The target is a Dabb family protein from an Acidimicrobiia bacterium.

Target sequence: MIRHCVLFKWNDEVDDAKRAAFLEGLAELLETHEAVRSYAHGADAAINAGNHDYAVTVDFDDEAGFVSYRDDAGHQAFIASRVRPILAERAAVQFEY

Starting nanobody, numbered sequentially along the chain: QVQLVESGGGSVQAGGSLRLSCAASGKTFSLQAMGWFRQAPGKEREGVAALSTRFGRTYYADSVKGRFTVSLDNAKNTVYLQMNSLKPEDTALYYCAAATYFSRNWDAPELYGYWGQGTQVTVSA

Modelled complex:
């Protein structure tokens, strides 16, 4: 299986309405894309200073499933409209398990 | 840690209704899935219903579709199972379960890390 992990750091343009729009778009993507097997996500728990703000993990059967998700037009539209405008930093890794 | 406490079980005649409750306490913000399982004597534990706690999407076993409804009250950290049109074959010990991730294999008990002690439902003919 493949686990895709992404961390977001928000920029100064973020507000409650934009967080809600991000979550709405994330829900549509994760709940409807057929290659998505499982997911977890959440805001930083504020235990340590200096962390990123939000994490998403998504599981796929294989690399082809991840590539289908990565290249999905709905995924690309979600990133462009709901993520990029509020994004300061992004980090990602995919690992096999 | 998360604790799950079921309530609302009991005895009812066939065709009747019961509403089960599962109150979650502790680090409930970590939960991404909650669901209901049941086990009749001598049988394997089976998935009944589940929901994504973040998105509210619901899932049902074919044997209960149209009769059972799972719902979540986020303010009370409580999941409900409304059971209508009950049948003798619904007789089982009903367990609440929760996980820190959501899986499309929602009915696989090994994917849930937190379990209640169960509440008995008995449906007489």

All structures and binding effects described here are predicted by computation rather than measured.

## Step 1: Phe102 to Leu

With Phe102 to Leu in CDR3, the binder ranks worse. Phe102 rests against the target's Tyr39, and their backbones share a hydrogen bond. The leucine variant cannot be placed reliably on the target, which suggests that an aromatic ring helps seat this loop. The starting design remains the running best.

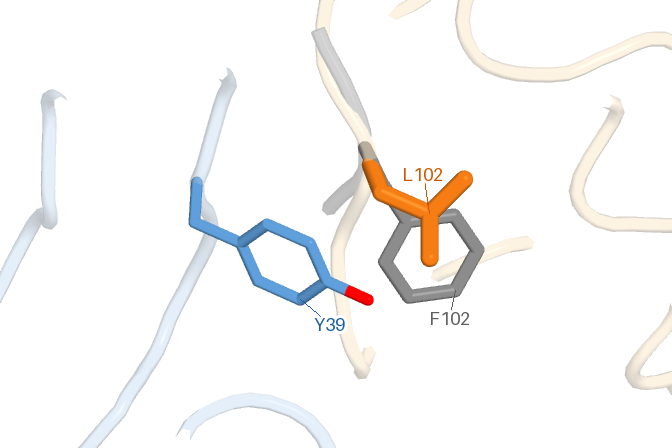
Phe102 to Leu beside target Tyr39, with the old side chain gray, the new one orange and the target blue. The close-ups each come from a single predicted structure, whose polar contacts are dashed; only those that persist from model to model count as bonds in the text.

## Step 2: Asn105 to Asp

Asn105 to Asp, also in CDR3, is computed to be favorable. Asparagine has no lasting contact, whereas aspartate forms a salt bridge with the target's Arg37. The two are similar in size, so the added negative charge probably explains the gain. The binder's Tyr101 also gains contact with target Tyr39 and Ala40. Asp105 is carried forward.

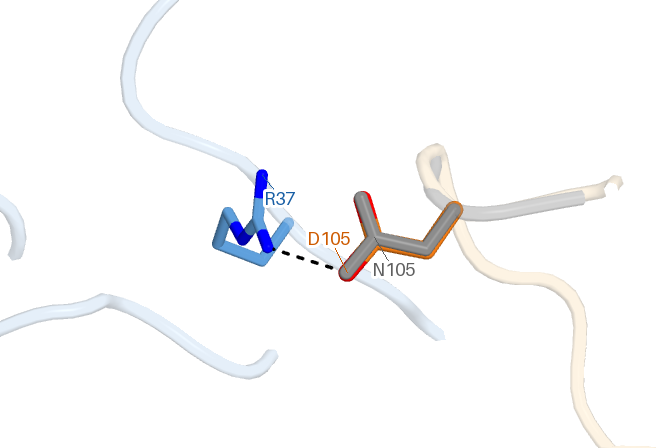
Asn105 to Asp, with target Arg37.

## Step 3: Phe102 to Tyr

The modelled interaction gets weaker with Phe102 to Tyr. Tyrosine keeps the ring that lies against target Tyr39 and adds only a hydroxyl, yet no dependable binding arrangement emerges. A ring alone is apparently not enough in this design, and Phe102 stays.

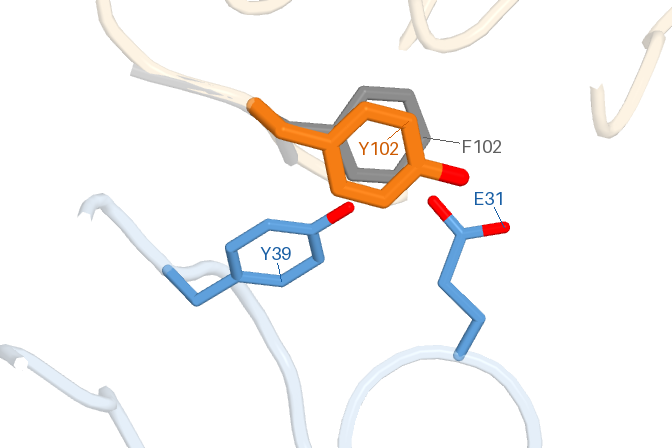
Phe102 to Tyr, with target Glu31 and Tyr39.

## Step 4: Ser103 to Thr

Ser103 to Thr in CDR3 ranks worse and is discarded. Serine only grazes the target's Arg37 and Ser38, and the threonine variant has no trustworthy placement, so contacts do not explain the loss. Both neighbors of Ser103 form backbone hydrogen bonds with a target strand, which branching close to the backbone might disturb.

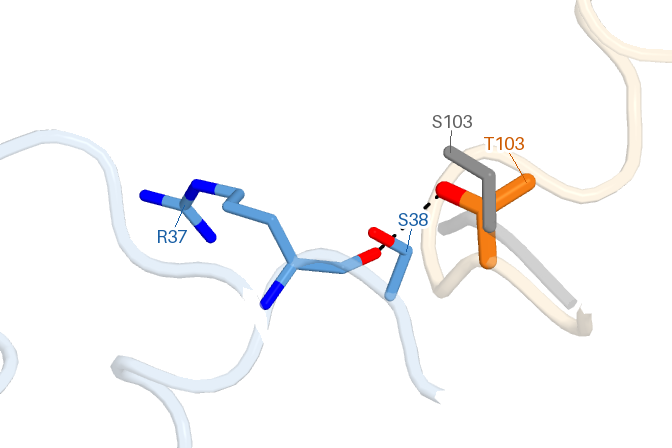
Ser103 to Thr, with target Arg37 and Ser38.

## Step 5: Ser103 to Val

Ser103 to Val is computed to be unfavorable. Serine's light touch on target Arg37 and Ser38 again gives way to an uncertain complex. Valine shares threonine's branched beta carbon but lacks its hydroxyl, pointing to shape as the common problem. Serine stays.

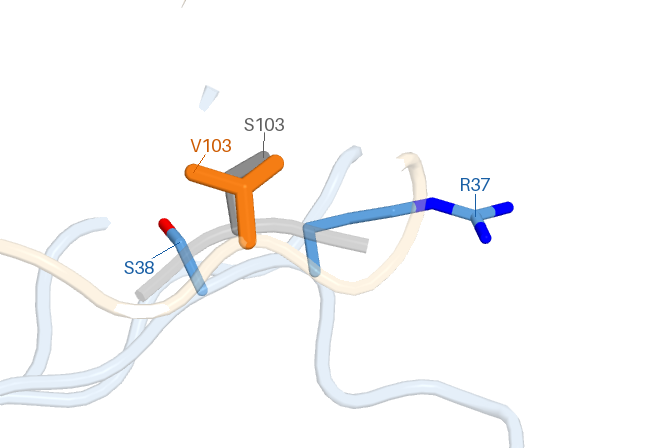
Ser103 to Val, with target Arg37 and Ser38.

## Step 6: Tyr101 to Arg

Changing Tyr101 to Arg in CDR3 makes the modelled interaction stronger. In the running best, tyrosine hydrogen-bonds to the target's Arg3, Thr57 and Asp59 and lies along Ser38, Tyr39 and Ala40. Arginine keeps the Thr57 bond and the contacts with Tyr39 and Ala40, while forming a salt bridge with Asp59. That pairing appears to outweigh the nearby positive charge of target Arg3. Arg101 joins the running best.

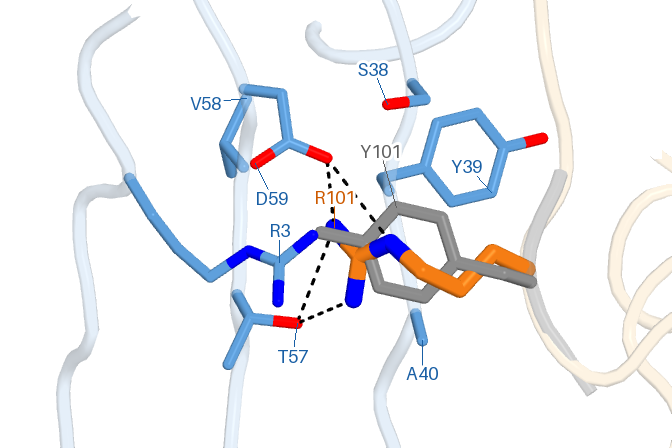
Tyr101 to Arg, with target residues including Arg3, Thr57 and Asp59.

## Step 7: Ser103 to Asn

Ser103 to Asn ranks about the same and is not adopted. Asparagine meets target Ser38 more fully than serine does, and the binder's Tyr59 gains a hydrogen bond to target Glu31, without net benefit. Asparagine is unbranched at its beta carbon, so its tolerance fits the shape argument, although the binder has also changed since those steps.

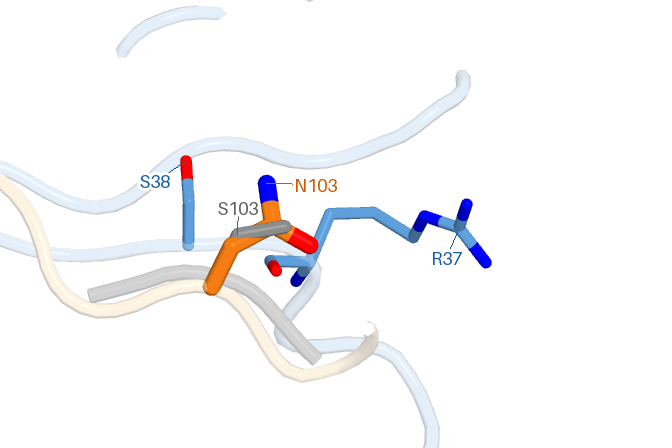
Ser103 to Asn, with target Arg37 and Ser38.

## Step 8: Phe55 to Glu

Phe55 to Glu in CDR2 leaves the modelled interaction essentially unchanged. Phenylalanine lies against Leu26, Ala27, Leu30 and Glu31 of a target helix, plus strand residues Tyr39 and His41. Glutamate still touches Ala27 and Tyr39 and hydrogen-bonds to His41. The binder's Arg54 and Arg104 also gain bonds to the target backbone at His41 and Glu31, respectively. These polar contacts may offset the lost nonpolar ones. The running best keeps Phe55.

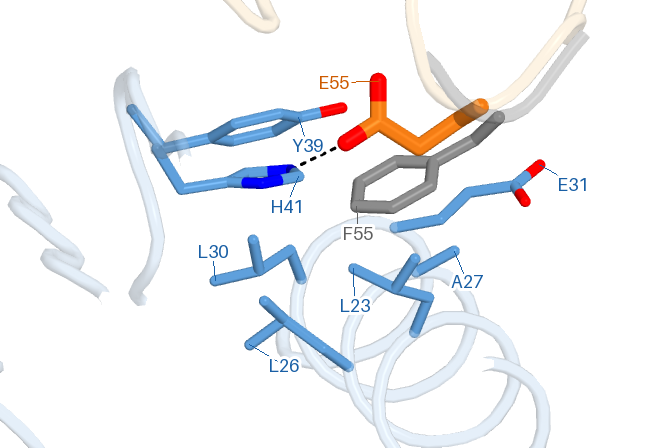
Phe55 to Glu, with target residues including Ala27, Tyr39 and His41.

## Step 9: Gln32 to Phe

Gln32 to Phe in CDR1 ranks better and is kept. Glutamine touches target Ala40 and hydrogen-bonds to the backbone of His41. Phenylalanine gives up that bond but covers Tyr39, Ala40 and His41, suggesting that this strand suits a broad, flat side chain.

Other contacts shift too. The binder's Phe55 leaves target Tyr39 and His41 for Glu28 and Thr32 on the helix, its Arg54 loses contact with His41, and its Phe102 reaches Glu31.

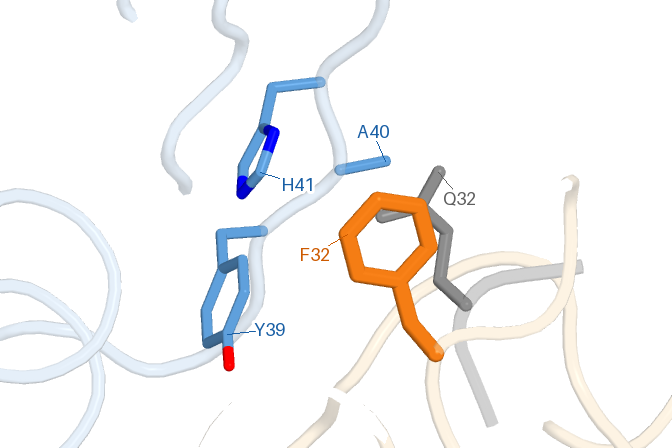
Gln32 to Phe, with target Tyr39, Ala40 and His41.

## Step 10: Phe102 to Tyr

Repeated on the current running best, Phe102 to Tyr is computed to be neutral. Both residues touch target Glu31 and Tyr39 and make the backbone hydrogen bond to Tyr39. The contrast with step 3 shows that a mutation's effect depends on its surroundings: Arg101 and Phe32 may now steady the interface enough to accommodate the hydroxyl. Phe102 is retained.

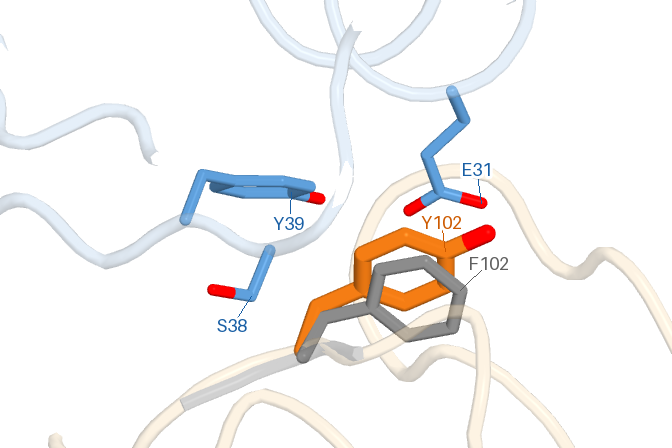
Phe102 to Tyr, with target Glu31, Ser38 and Tyr39.

## Step 11: Phe32 to Tyr and Ser103 to Gln

Together, Phe32 to Tyr and Ser103 to Gln rank far worse. Tyr32 preserves the ring's contacts and adds a hydrogen bond to the backbone of target His41, while Gln103 leans on target Ser38. The binder's Phe102 loses contact with target Glu31, but that hardly explains so large a drop. Neither mutation can be singled out, and both are discarded.

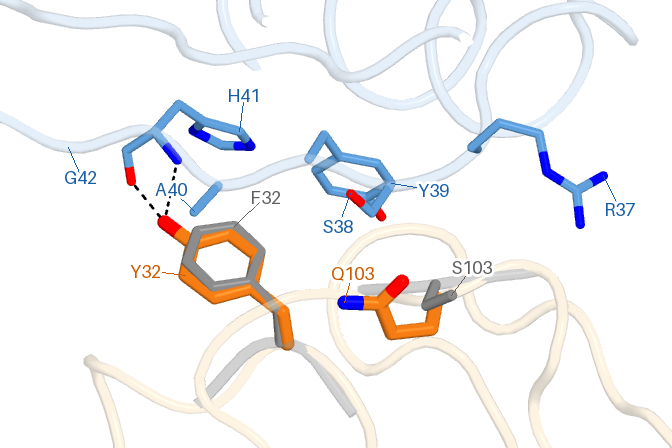
Phe32 to Tyr and Ser103 to Gln, with target Arg37 through Gly42.

## Step 12: Arg104 to Glu

Arg104 to Glu in CDR3 weakens the modelled interaction. Glutamate keeps the contact and backbone pairing with target Arg37 but loses arginine's hydrogen bonds to the target backbone at Glu31, His33 and Val36. A negative charge near Arg37 looks attractive, yet this position seems to need a donor for backbone carbonyls, which a carboxylate cannot supply. Arg104 stays.

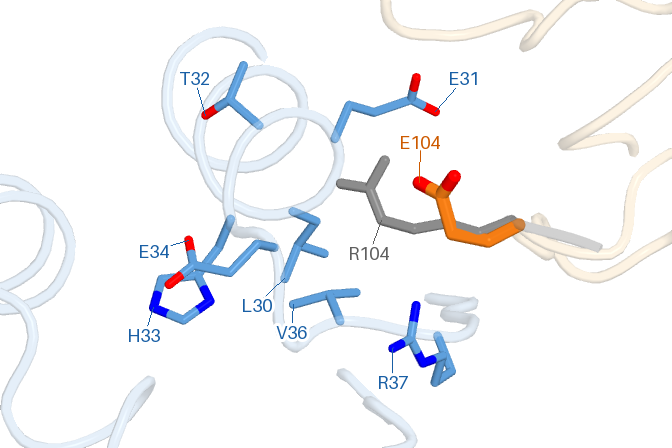
Arg104 to Glu, with target residues including Glu31, His33, Val36 and Arg37.

## Step 13: Phe32 to Gly and Phe55 to Leu

Combining Phe32 to Gly with Phe55 to Leu is computed to be strongly unfavorable. Gly32 has no persistent contact where the ring covered target Tyr39 to His41. Leu55 keeps target Ala27 and Glu31 but exchanges Glu28 and Thr32 for Tyr39. The binder's Arg54 returns to target His41, while its Phe102 loses Glu31. Reduced aromatic coverage is a plausible cause, though each mutation's share is unknown. Neither is kept.

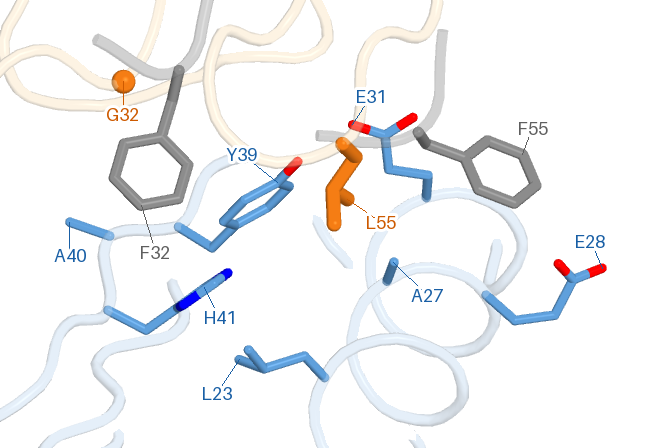
Phe32 to Gly and Phe55 to Leu, with target residues including Ala27, Glu31, Tyr39 and His41.

## Step 14: Ser52 to Gly and Phe55 to Trp

With Ser52 to Gly and Phe55 to Trp, both in CDR2, the modelled interaction gets stronger. Serine's hydrogen bond to target Glu31 disappears, but the binder's backbone now bonds to that glutamate at Arg54, Trp55, Gly56 and Arg57. Tryptophan maintains the helix contacts with target Ala27, Glu28, Glu31 and Thr32. Glycine may make room for the loop to cradle the carboxylate while the larger ring holds the helix. The gain belongs to the pair, and both are carried forward.

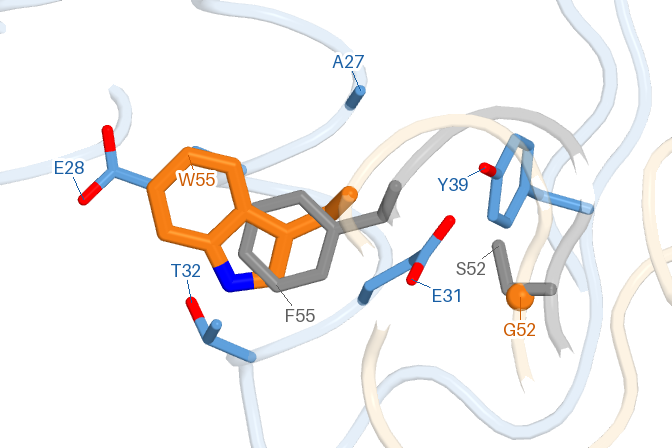
Ser52 to Gly and Phe55 to Trp, with target Ala27, Glu28, Glu31, Thr32 and Tyr39.

## Step 15: Gly52 to Lys and Arg104 to Asn

The design with Gly52 to Lys and Arg104 to Asn ranks far worse and is set aside. Its position on the target is uncertain, so any explanation is tentative. Lysine may crowd the loop around target Glu31, and asparagine may be too short to replace arginine's current hydrogen bond to the backbone of target Glu34.

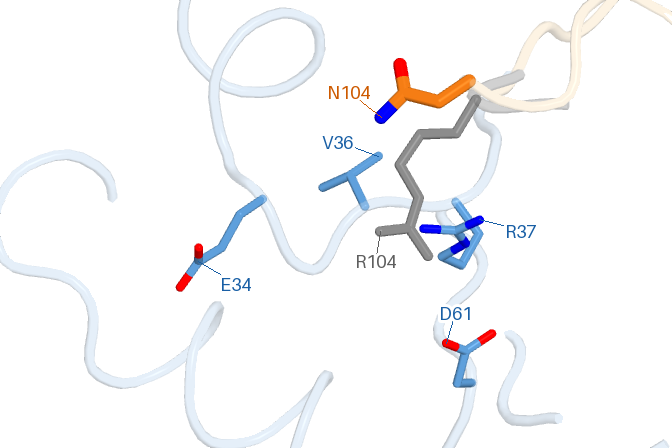
Arg104 to Asn, with target Glu34, Val36, Arg37 and Asp61.

## Step 16: Gly56 to Trp and Ser103 to Asp

Gly56 to Trp and Ser103 to Asp make the modelled interaction much weaker. Asp103 gains a salt bridge with target Arg37 and touches Ser38. However, Trp56 finds no stable contact, and binder residues 54 to 57 lose the hydrogen bonds their backbone made to target Glu31. A bulky replacement for glycine could distort that turn, although the mutations are not tested separately. Both are dropped.

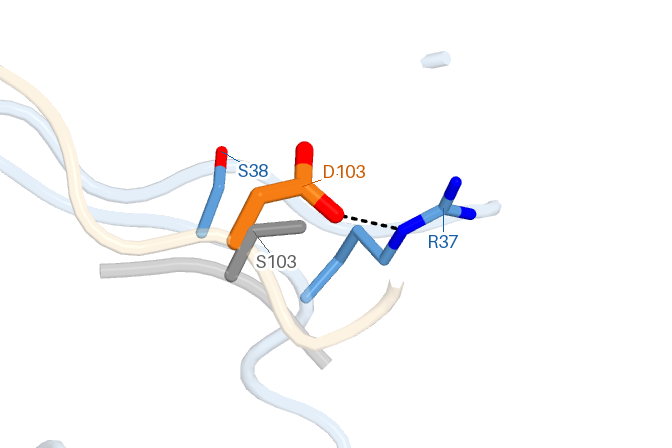
Ser103 to Asp, with target Arg37 and Ser38.

## What the target wants from a binder

The best design overall comes from step 14 and ranks far better than the start, with a confidently predicted interface. It carries Gln32 to Phe, Ser52 to Gly, Phe55 to Trp, Tyr101 to Arg and Asn105 to Asp.

Final sequence: QVQLVESGGGSVQAGGSLRLSCAASGKTFSLFAMGWFRQAPGKEREGVAALGTRWGRTYYADSVKGRFTVSLDNAKNTVYLQMNSLKPEDTALYYCAAATRFSRDWDAPELYGYWGQGTQVTVSA

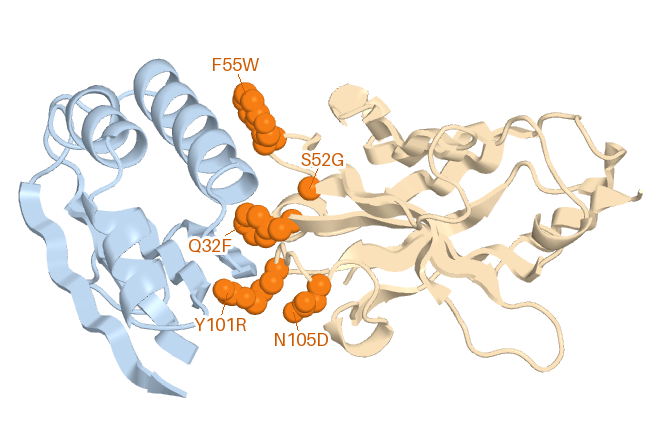
The final complex, with the target pale blue, the binder pale orange and side chains that differ from the start as orange spheres.

The predictions favor aromatic side chains at three binder positions: Phe32 over the target's Tyr39 to His41, Phe102 against Tyr39 and Glu31, and Trp55 on the helix. Trp55 is favored together with Gly52, in a CDR2 loop that keeps Gly56 and surrounds target Glu31 with backbone hydrogen bonds.

In CDR3, they favor backbone pairing with target Arg37 and Tyr39, flanked by complementary charges: Arg101 for target Asp59 and Asp105 for target Arg37. Position 104 appears to need a long hydrogen-bond donor, such as arginine, to reach the target's backbone after the helix.

They argue against leucine at binder position 102, beta-branched residues at 103 and glutamate at 104. Paired mutations also suggest caution about replacing Phe32 or adding bulk at 52 or 56, since a new hydrogen bond or salt bridge can accompany a much weaker predicted interaction.